The target is prephenate dehydrogenase from Pseudoalteromonas, an enzyme of tyrosine biosynthesis; the sequence used here may be just one domain of it. The site spans helical surface and adjoining loops, mixing hydrophobic side chains with charged ones.

Target sequence: MNPVIEQLNNNLQLLYRQALDADSQLDALQKSGHGKFSALFKQEAGFSFEAKRFKPYILDIAADVEILSKQESLDKNKLESTVIKLQKVHQLLANFKNK

The binder is a nanobody (VHH), numbered sequentially along its chain and not by an antibody scheme.

Starting design: EVQLVESGGGTVQPGGSLRLSCEVSGTIISISYLGWDRQAPGKQRELVATIFADGSILYADSVKGRFAISRDKDKNTVYLEMNNLKPEDTAVYYCDVVYRPVDEETYDVSWGQGTQVTVSS

Predicted structure:
């Protein structure tokens, strides 16, 4: 397995668990009357959609990594965009936990 | 409003099989994906299988070759066929959906209450 793909998959496994925990906390906050949530990322964060939870973003990145893992020669542009998405989600989850 | 109802859980011997079903109901513009997560006692929830709107499928490595996810679009139902079950597959299995609600441009996530799968000798 390509070492870069292995590293991406390891980071995804960690982020997936963190995303599900964060989404559970968001559900609890919504149920306790803390109002409506806006999208977690504004447009132009590199995602073609907006969502109120973390899981859709993690699965979008997972689909990108699956595509990259099947390539005989890594698409450098897609790899870069995938890493950027992963970094943005990681940062947002870290900020969410510190609140 | 979206509701998910899981069924098909139970207790089986190692090597046995189960088929989980999840019926999705409610007013939805579009579905991005349907899938299954699981959570064993004392462990974090983990992905099991996802089927995307375009029909592509993603499995966790621990279940590849043993589990098969499928969708019946006419019934808005997703299935998980679980074969060659092992004690480590014991968990509560949750169905989930990523969808766009009516009158919204933002995707949301809903999941069911879970169905217990127990694999014990």
């Amino acid at each position: 397995m390509n070492p870069v793909i292995e590293q991406l998959n390891n980071n995804l496994q960690l982020l997936y668990r963190q995303a599900l925990d964060a989404d559970s906390q968001l559900d609890a906050l919504q149920k306790s009357g803390h109002g409506k949530f806006s999208a977690l990322f504004k447009q132009e964060a590199g995602f073609s959609f907006e969502a109120k939870r973390f899981k859709p973003y993690i699965l979008d990145i997972a689909a990108d990594v699956e595509i990259l893992s099947k390539q005989e020669s890594l698409d450098k542009n897609k790899l870069e965009s995938t890493v950027i998405k992963l970094q943005k989600v990681h940062q947002l989850l870290a900020n969410f936990k510190n609140k | 409003e979206v509701q998910l109802v899981e069924s098909g859980g139970g207790t089986v011997q190692p090597g046995g099989s189960l088929r989980l079903s999840c019926e999705v109901s409610g007013t939805i513009i579009s579905i991005s994906y349907l899938g299954w997560d699981r959570q064993a006692p004392g462990k974090q929830r983990e992905l099991v299988a996802t089927i995307f709107a375009d029909g592509s499928i993603l499995y966790a490595d621990s279940v590849k070759g043993r589990f098969a996810i499928s969708r019946d679009k006419d019934k808005n139902t997703v299935y998980l066929e679980m074969n060659n079950l092992k004690p480590e597959d014991t968990a509560v299995y949750y169905c989930d959906v990523v969808y766009r609600p009516v009158d919204e441009e933002t995707y949301d996530v809903s999941w069911g209450q879970g169905t217990q799968v127990t694999v014990s000798s």

All structures and effects described here come from computation, not from experiment.

At the start, the binder's CDR3 runs along the target's Phe49 to Arg53 loop. Binder Tyr33 and Thr50 cover target Leu59 on a helix, while binder Asp37 and Asp96 form salt bridges with target Lys55. Each step makes one or more swaps in the current lead, the best design so far, and is compared with it. Swapped residues always belong to the binder, and the partners named for them belong to the target.

Step 1 is p.Thr106Pro + p.Tyr107Phe, in CDR3. Thr106 lies against Ala39, Glu50, Ala51 and Lys52; Tyr107 touches Phe49 and Ala51 and makes backbone-to-backbone hydrogen bonds with Glu50 and Lys52. The pair scores level with the current lead and is not kept. Both new residues preserve those contacts, though binder Glu104 loses its salt bridge to target Lys52. The tyrosine hydroxyl seems dispensable, as expected where the backbone does the hydrogen bonding.

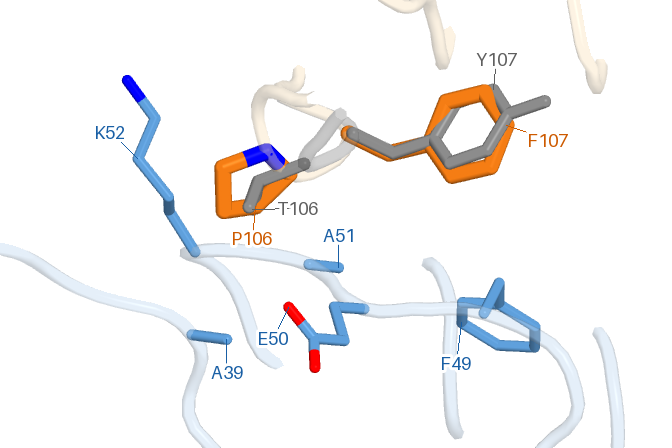
The p.Thr106Pro + p.Tyr107Phe swaps beside target Ala39 and Phe49 to Lys52, with old side chains in gray, new ones in orange and target residues in blue. Dashes in these pictures mark polar contacts in a single prediction; some don't hold up in repeat predictions, and the text doesn't count them.

Step 2, p.Leu58Ile, alters a CDR2 residue that only grazes Leu59, Ala62 and Glu66. The modelled interface is essentially unchanged, so Leu58 stays. Ile58 settles against Ala62, and binder Gln44 gains a hydrogen bond to target Asp21. The two aliphatic isomers appear to serve equally well here.

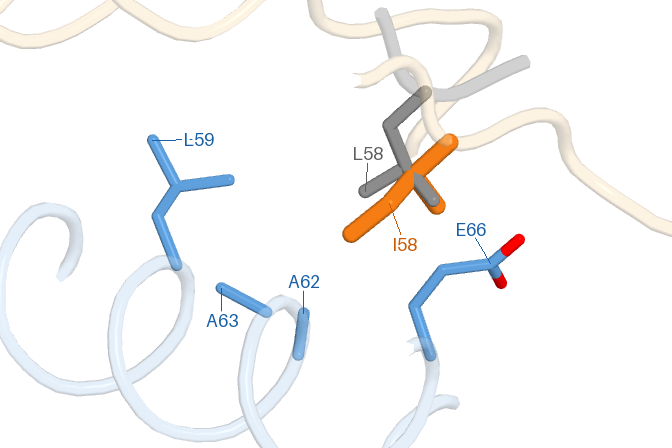
The p.Leu58Ile swap near target Leu59, Ala62, Ala63 and Glu66.

Step 3, p.Asp108Tyr, replaces a CDR3 residue in light contact with Lys52 and Arg53. The variant comes out behind in the prediction and is dropped. It cannot be placed reliably on the target, so there are no new contacts to read. Possibly a small acid suits these basic neighbours better than a bulky ring.

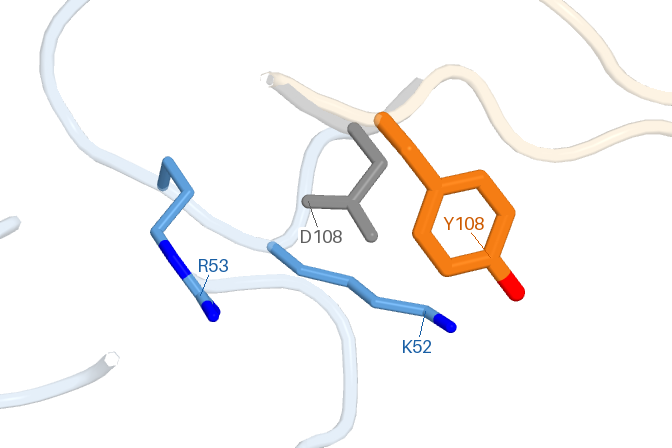
The p.Asp108Tyr variant laid onto the earlier design's pose, beside target Lys52 and Arg53.

Step 4 is p.Val109Leu, at a CDR3 position resting on Arg53 and Pro56. Predicted affinity rises, and this becomes the current lead. Leu109 keeps Arg53 and trades Pro56 for Asp23 and Lys55. The longer side chain probably reaches further along the aliphatic stems of the arginine and lysine, which offer hydrophobic surface despite their charged tips.

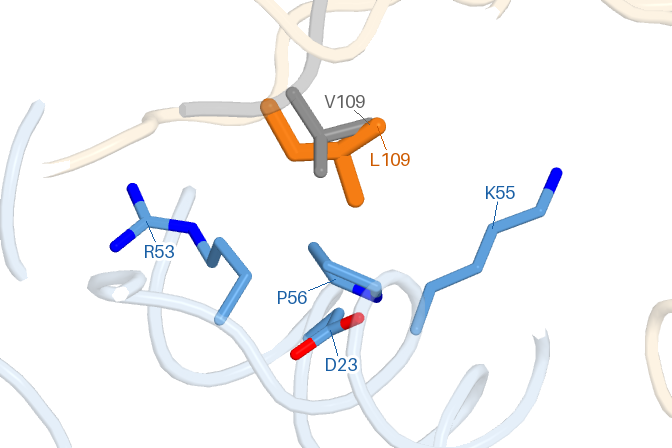
The p.Val109Leu swap among target Asp23, Arg53, Lys55 and Pro56.

Step 5, p.Tyr107Met, returns to the residue that touches Phe49 and Ala51 and pairs its backbone with Glu50 and Lys52. The prediction hardly moves, and Tyr107 is retained. Met107 reproduces all these interactions. Together with the earlier phenylalanine, this suggests that the position needs its backbone pairing and some hydrophobic bulk, but no particular ring.

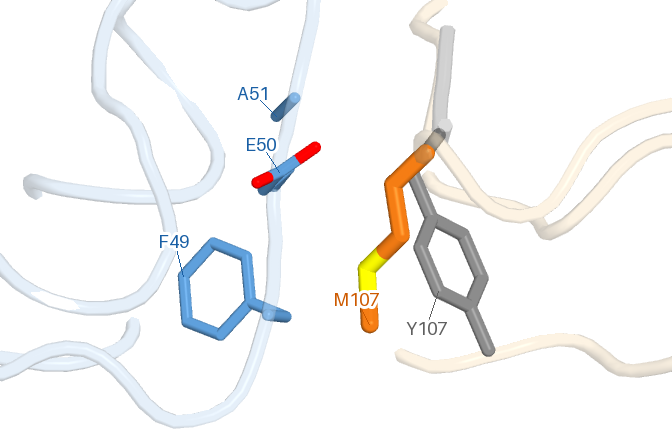
The p.Tyr107Met swap next to target Phe49, Glu50 and Ala51.

Step 6, p.Val98Thr, changes a CDR3 residue that sits against Pro56. It ties with the current lead and is set aside. Thr98 touches the same proline, presumably because threonine has nearly the shape of valine, and its hydroxyl finds no partner on the target.

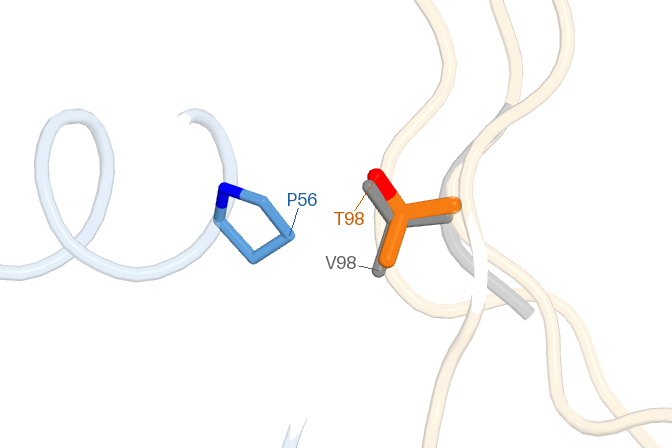
The p.Val98Thr swap beside target Pro56.

Step 7 is p.Ser32Arg + p.Thr106Val. Ser32, in CDR1, has no consistent contact with the target, while Thr106 meets Ala39, Glu50, Ala51 and Lys52. The modelled interface improves greatly, and both swaps enter the current lead. Arg32 reaches Phe49 and forms a salt bridge with Asp60; Val106 keeps the threonine's partners. Binder Asp108 also gains a salt bridge to target Lys52, while binder Asp37 and Trp111 lose contact with target Leu20 and Asp23, respectively. The arginine's added reach is a plausible explanation, but neither swap is tested alone, so the gain belongs to the pair.

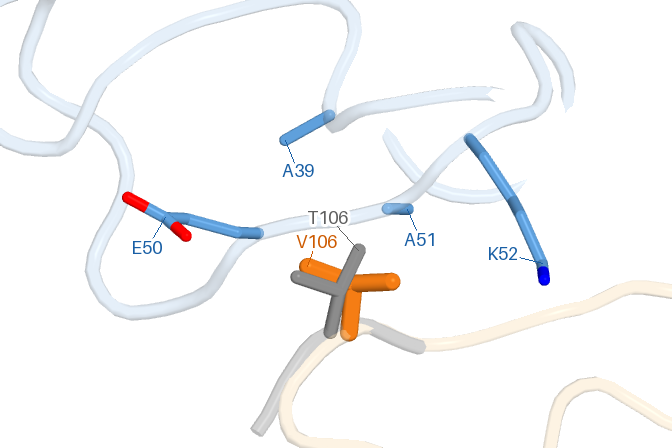
The p.Thr106Val swap against target Ala39, Glu50, Ala51 and Lys52.

Step 8 is p.Phe52Met + p.Leu109Asp. Phe52, in CDR2, covers Leu59 and Ala63, and Leu109 lies against Asp23, Arg53 and Lys55. The result is inferior by the score and is discarded. Met52 holds only Ala63. Asp109 forms a salt bridge with Arg53 but sits close to the like charge of Asp23. Binder Tyr33 also loses target Pro56, and binder Thr50 loses target Leu59. Charge repulsion and thinner cover of the helix could each contribute.

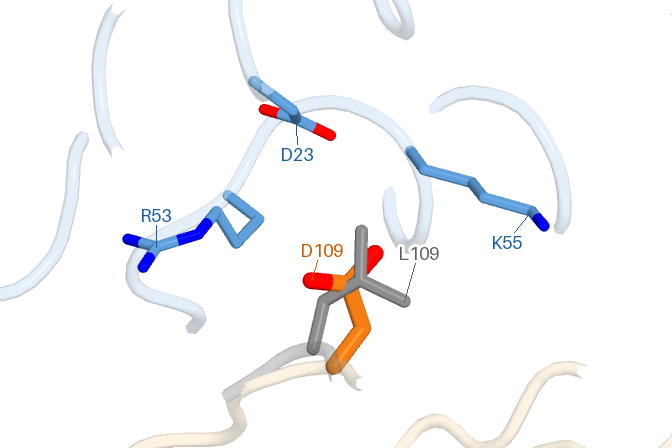
The p.Leu109Asp swap among target Asp23, Arg53 and Lys55.

Step 9, p.Val98Phe, revisits the valine on Pro56. This variant comes out ahead in the prediction and takes over as the current lead. Phe98 keeps Pro56 and extends to Phe49 and Ala51. Nearby, binder Leu47 gains target Leu59 and binder Leu58 gains target Ala62 and Ala63, although the salt bridge from binder Asp108 and a hydrogen bond from binder Tyr33 disappear. The ring likely fills a hydrophobic space between loop and helix that valine and threonine are too short to span.

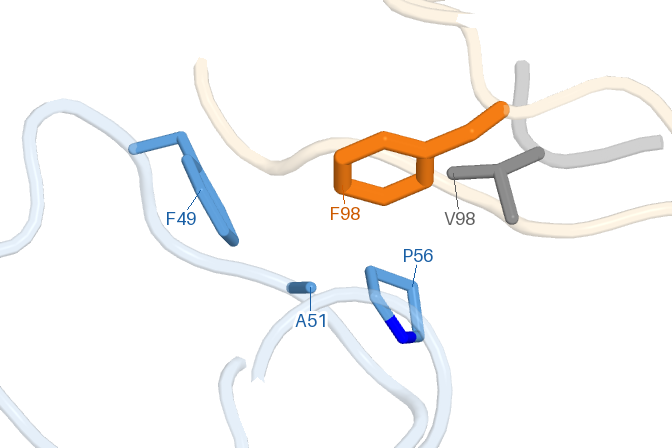
The p.Val98Phe swap between target Phe49, Ala51 and Pro56.

Step 10 is p.Tyr33Ile + p.Phe52Tyr. Tyr33, in CDR1, lies over Pro56 and Leu59, and Phe52 over Leu59 and Ala63. Predicted affinity falls, and neither swap is kept. Ile33 touches only Leu59. Tyr52 retains the phenylalanine's contacts and adds a hydrogen bond to the backbone of Leu59, while binder Leu58 loses target Ala62 and Ala63. The new bond apparently cannot offset the lost packing.

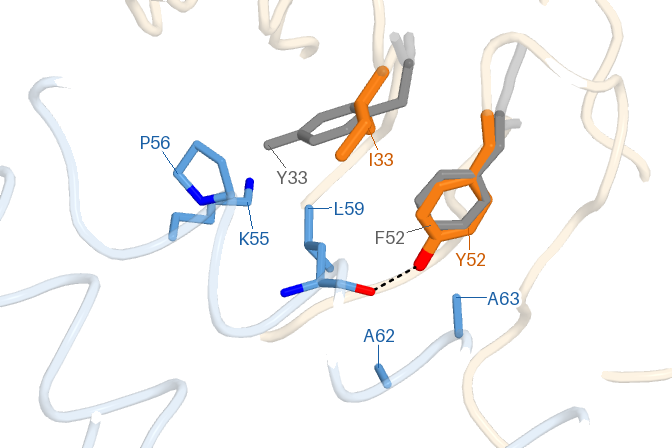
The p.Tyr33Ile + p.Phe52Tyr swaps along target Lys55, Pro56, Leu59, Ala62 and Ala63.

Step 11, p.Leu58Asp, changes a residue that now rests on Ala62, Ala63 and Glu66. The modelled interface deteriorates sharply, so Leu58 remains. Asp58 makes no lasting contact, binder Phe52 comes away from target Leu59 and Ala63, and binder Trp111 shifts off target Lys55. A carboxylate is probably a poor match for alanine methyl groups with a glutamate beside them.

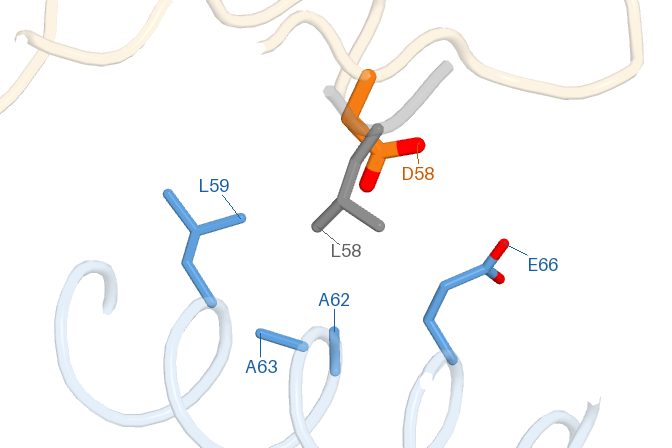
The p.Leu58Asp swap near target Leu59, Ala62, Ala63 and Glu66.

Step 12, p.Asp96Arg, reverses the charge of a CDR3 residue that forms a salt bridge with Lys55. It scores far below the current lead and is rejected. The prediction yields no dependable binding arrangement. The likely cause is that a long, positive side chain both removes the salt bridge and confronts the lysine with its own charge.

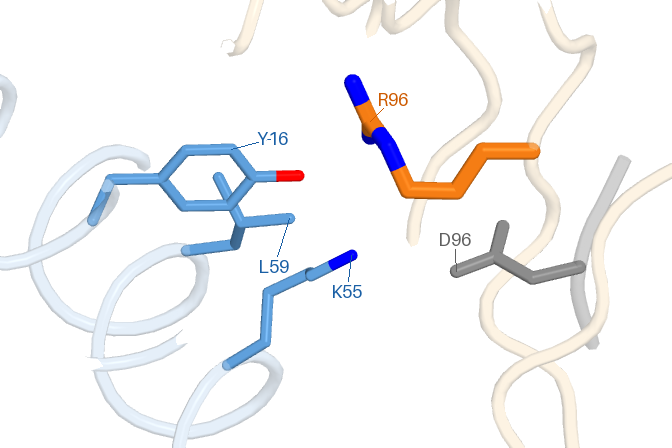
The p.Asp96Arg swap with target Tyr16, Lys55 and Leu59.

Step 13 makes p.Tyr33Ile alone, replacing the ring over Pro56 and Leu59. The variant comes out far behind in the prediction and is not adopted. Ile33 again keeps only Leu59, and binder Trp111 loses target Lys55. This isolates the swap as costly, probably because isoleucine cannot cover the proline as a broad ring does. The smaller loss in step 10 hints that Tyr52 partly compensates there.

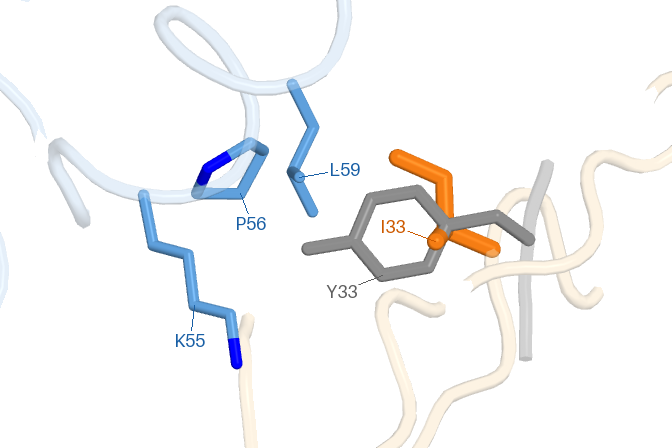
The p.Tyr33Ile swap beside target Lys55, Pro56 and Leu59.

Step 14 is p.Arg32Glu + p.Thr50Ile. In the current lead, Arg32 lies against Phe49 and hydrogen-bonds to Ser48, and Thr50, in CDR2, touches Leu59. Predicted affinity falls steeply, and the pair is dropped. Glu32 has no stable partner. Ile50 still meets Leu59, but binder Phe52 no longer does. An acid may be unwelcome near target Asp60, or the larger isoleucine may crowd its neighbours; this step cannot separate the two.

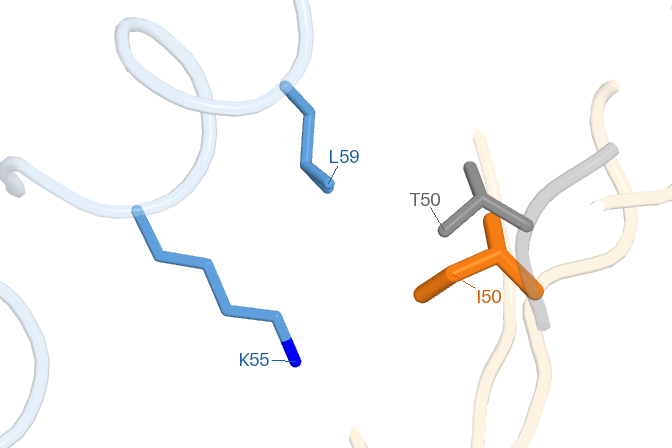
The p.Thr50Ile swap near target Lys55 and Leu59.

Step 15 is p.Arg32Lys + p.Leu58Ile. Arg32 engages Ser48 and Phe49, while Leu58 meets Ala62, Ala63 and Glu66. The score shows no real difference, and the current lead stands. Lys32 keeps Phe49 without the hydrogen bond, and Ile58 keeps the alanines without Glu66. Conserving a long basic side chain and a branched aliphatic one seems to be enough.

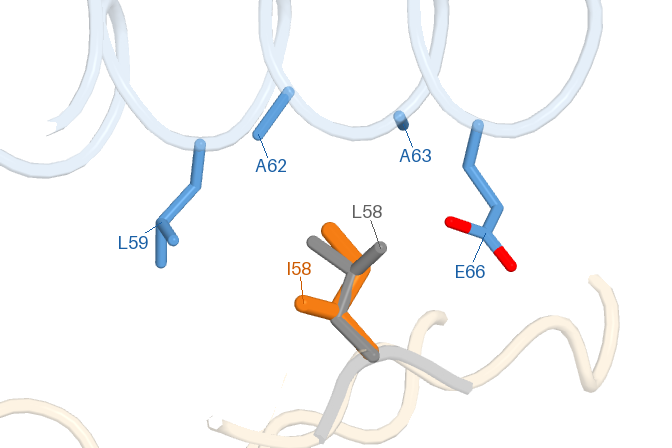
The p.Leu58Ile swap along target Leu59, Ala62, Ala63 and Glu66.

Step 16, p.Leu58Met, again replaces the leucine on Ala62, Ala63 and Glu66. It is markedly inferior by the score and is not kept. Met58 holds the same alanines that isoleucine does, so its own contacts do not explain the loss. Binder Phe52 loses target Ala63 and binder Trp111 loses target Lys55, suggesting that the flexible, unbranched chain may unsettle the wider fit.

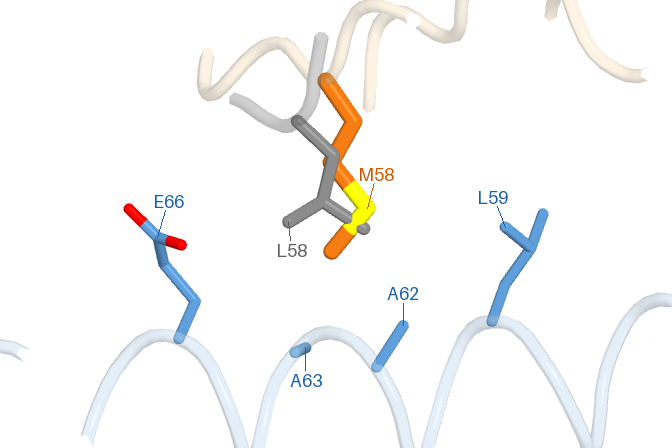
The p.Leu58Met swap by target Leu59, Ala62, Ala63 and Glu66.

Step 17, p.Val106Met, alters the residue against Ala39, Ala51 and Lys52. Predicted affinity holds steady, and Val106 stays. Met106 exchanges Ala39 for Glu50 and keeps the other partners, which suggests that this position accommodates varied shapes.

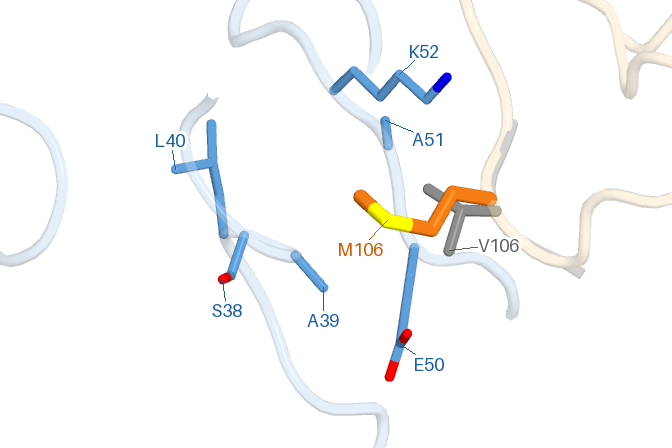
The p.Val106Met swap amid target Ser38 to Leu40 and Glu50 to Lys52.

The best design overall is the one from step 9, carrying p.Ser32Arg + p.Val98Phe + p.Thr106Val + p.Val109Leu. It scores far above the starting design, and its interface is predicted with confidence.

Final design: EVQLVESGGGTVQPGGSLRLSCEVSGTIISIRYLGWDRQAPGKQRELVATIFADGSILYADSVKGRFAISRDKDKNTVYLEMNNLKPEDTAVYYCDVFYRPVDEEVYDLSWGQGTQVTVSS

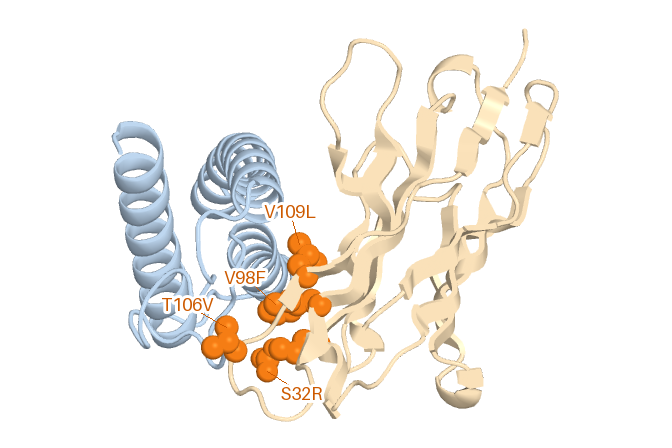
The whole final complex, with the target in pale blue, the binder in pale orange and the side chains that differ from the start as orange spheres.

The predictions favor a binder that covers the target's hydrophobic stretch of Phe49, Ala51, Pro56, Leu59 and Ala63. Aromatic rings at binder positions 33 and 98 do this best among the residues tried, with support from Phe52 and a branched aliphatic residue, leucine or isoleucine, at 58. Leucine at 109 suits the stems of target Arg53 and Lys55. Binder Asp96, joined by Asp37, answers the charge of target Lys55, and a long basic residue at 32 appears to suit the area around target Phe49, though it is only tested alongside other swaps. Positions 106 and 107 tolerate several side chains, with the backbone of 107 paired to the target loop throughout.

The predictions disfavor isoleucine at 33, aspartate or methionine at 58, arginine at 96 and tyrosine at 108. Acids at 32 and 109 are also suspect, although each appears only in a paired swap.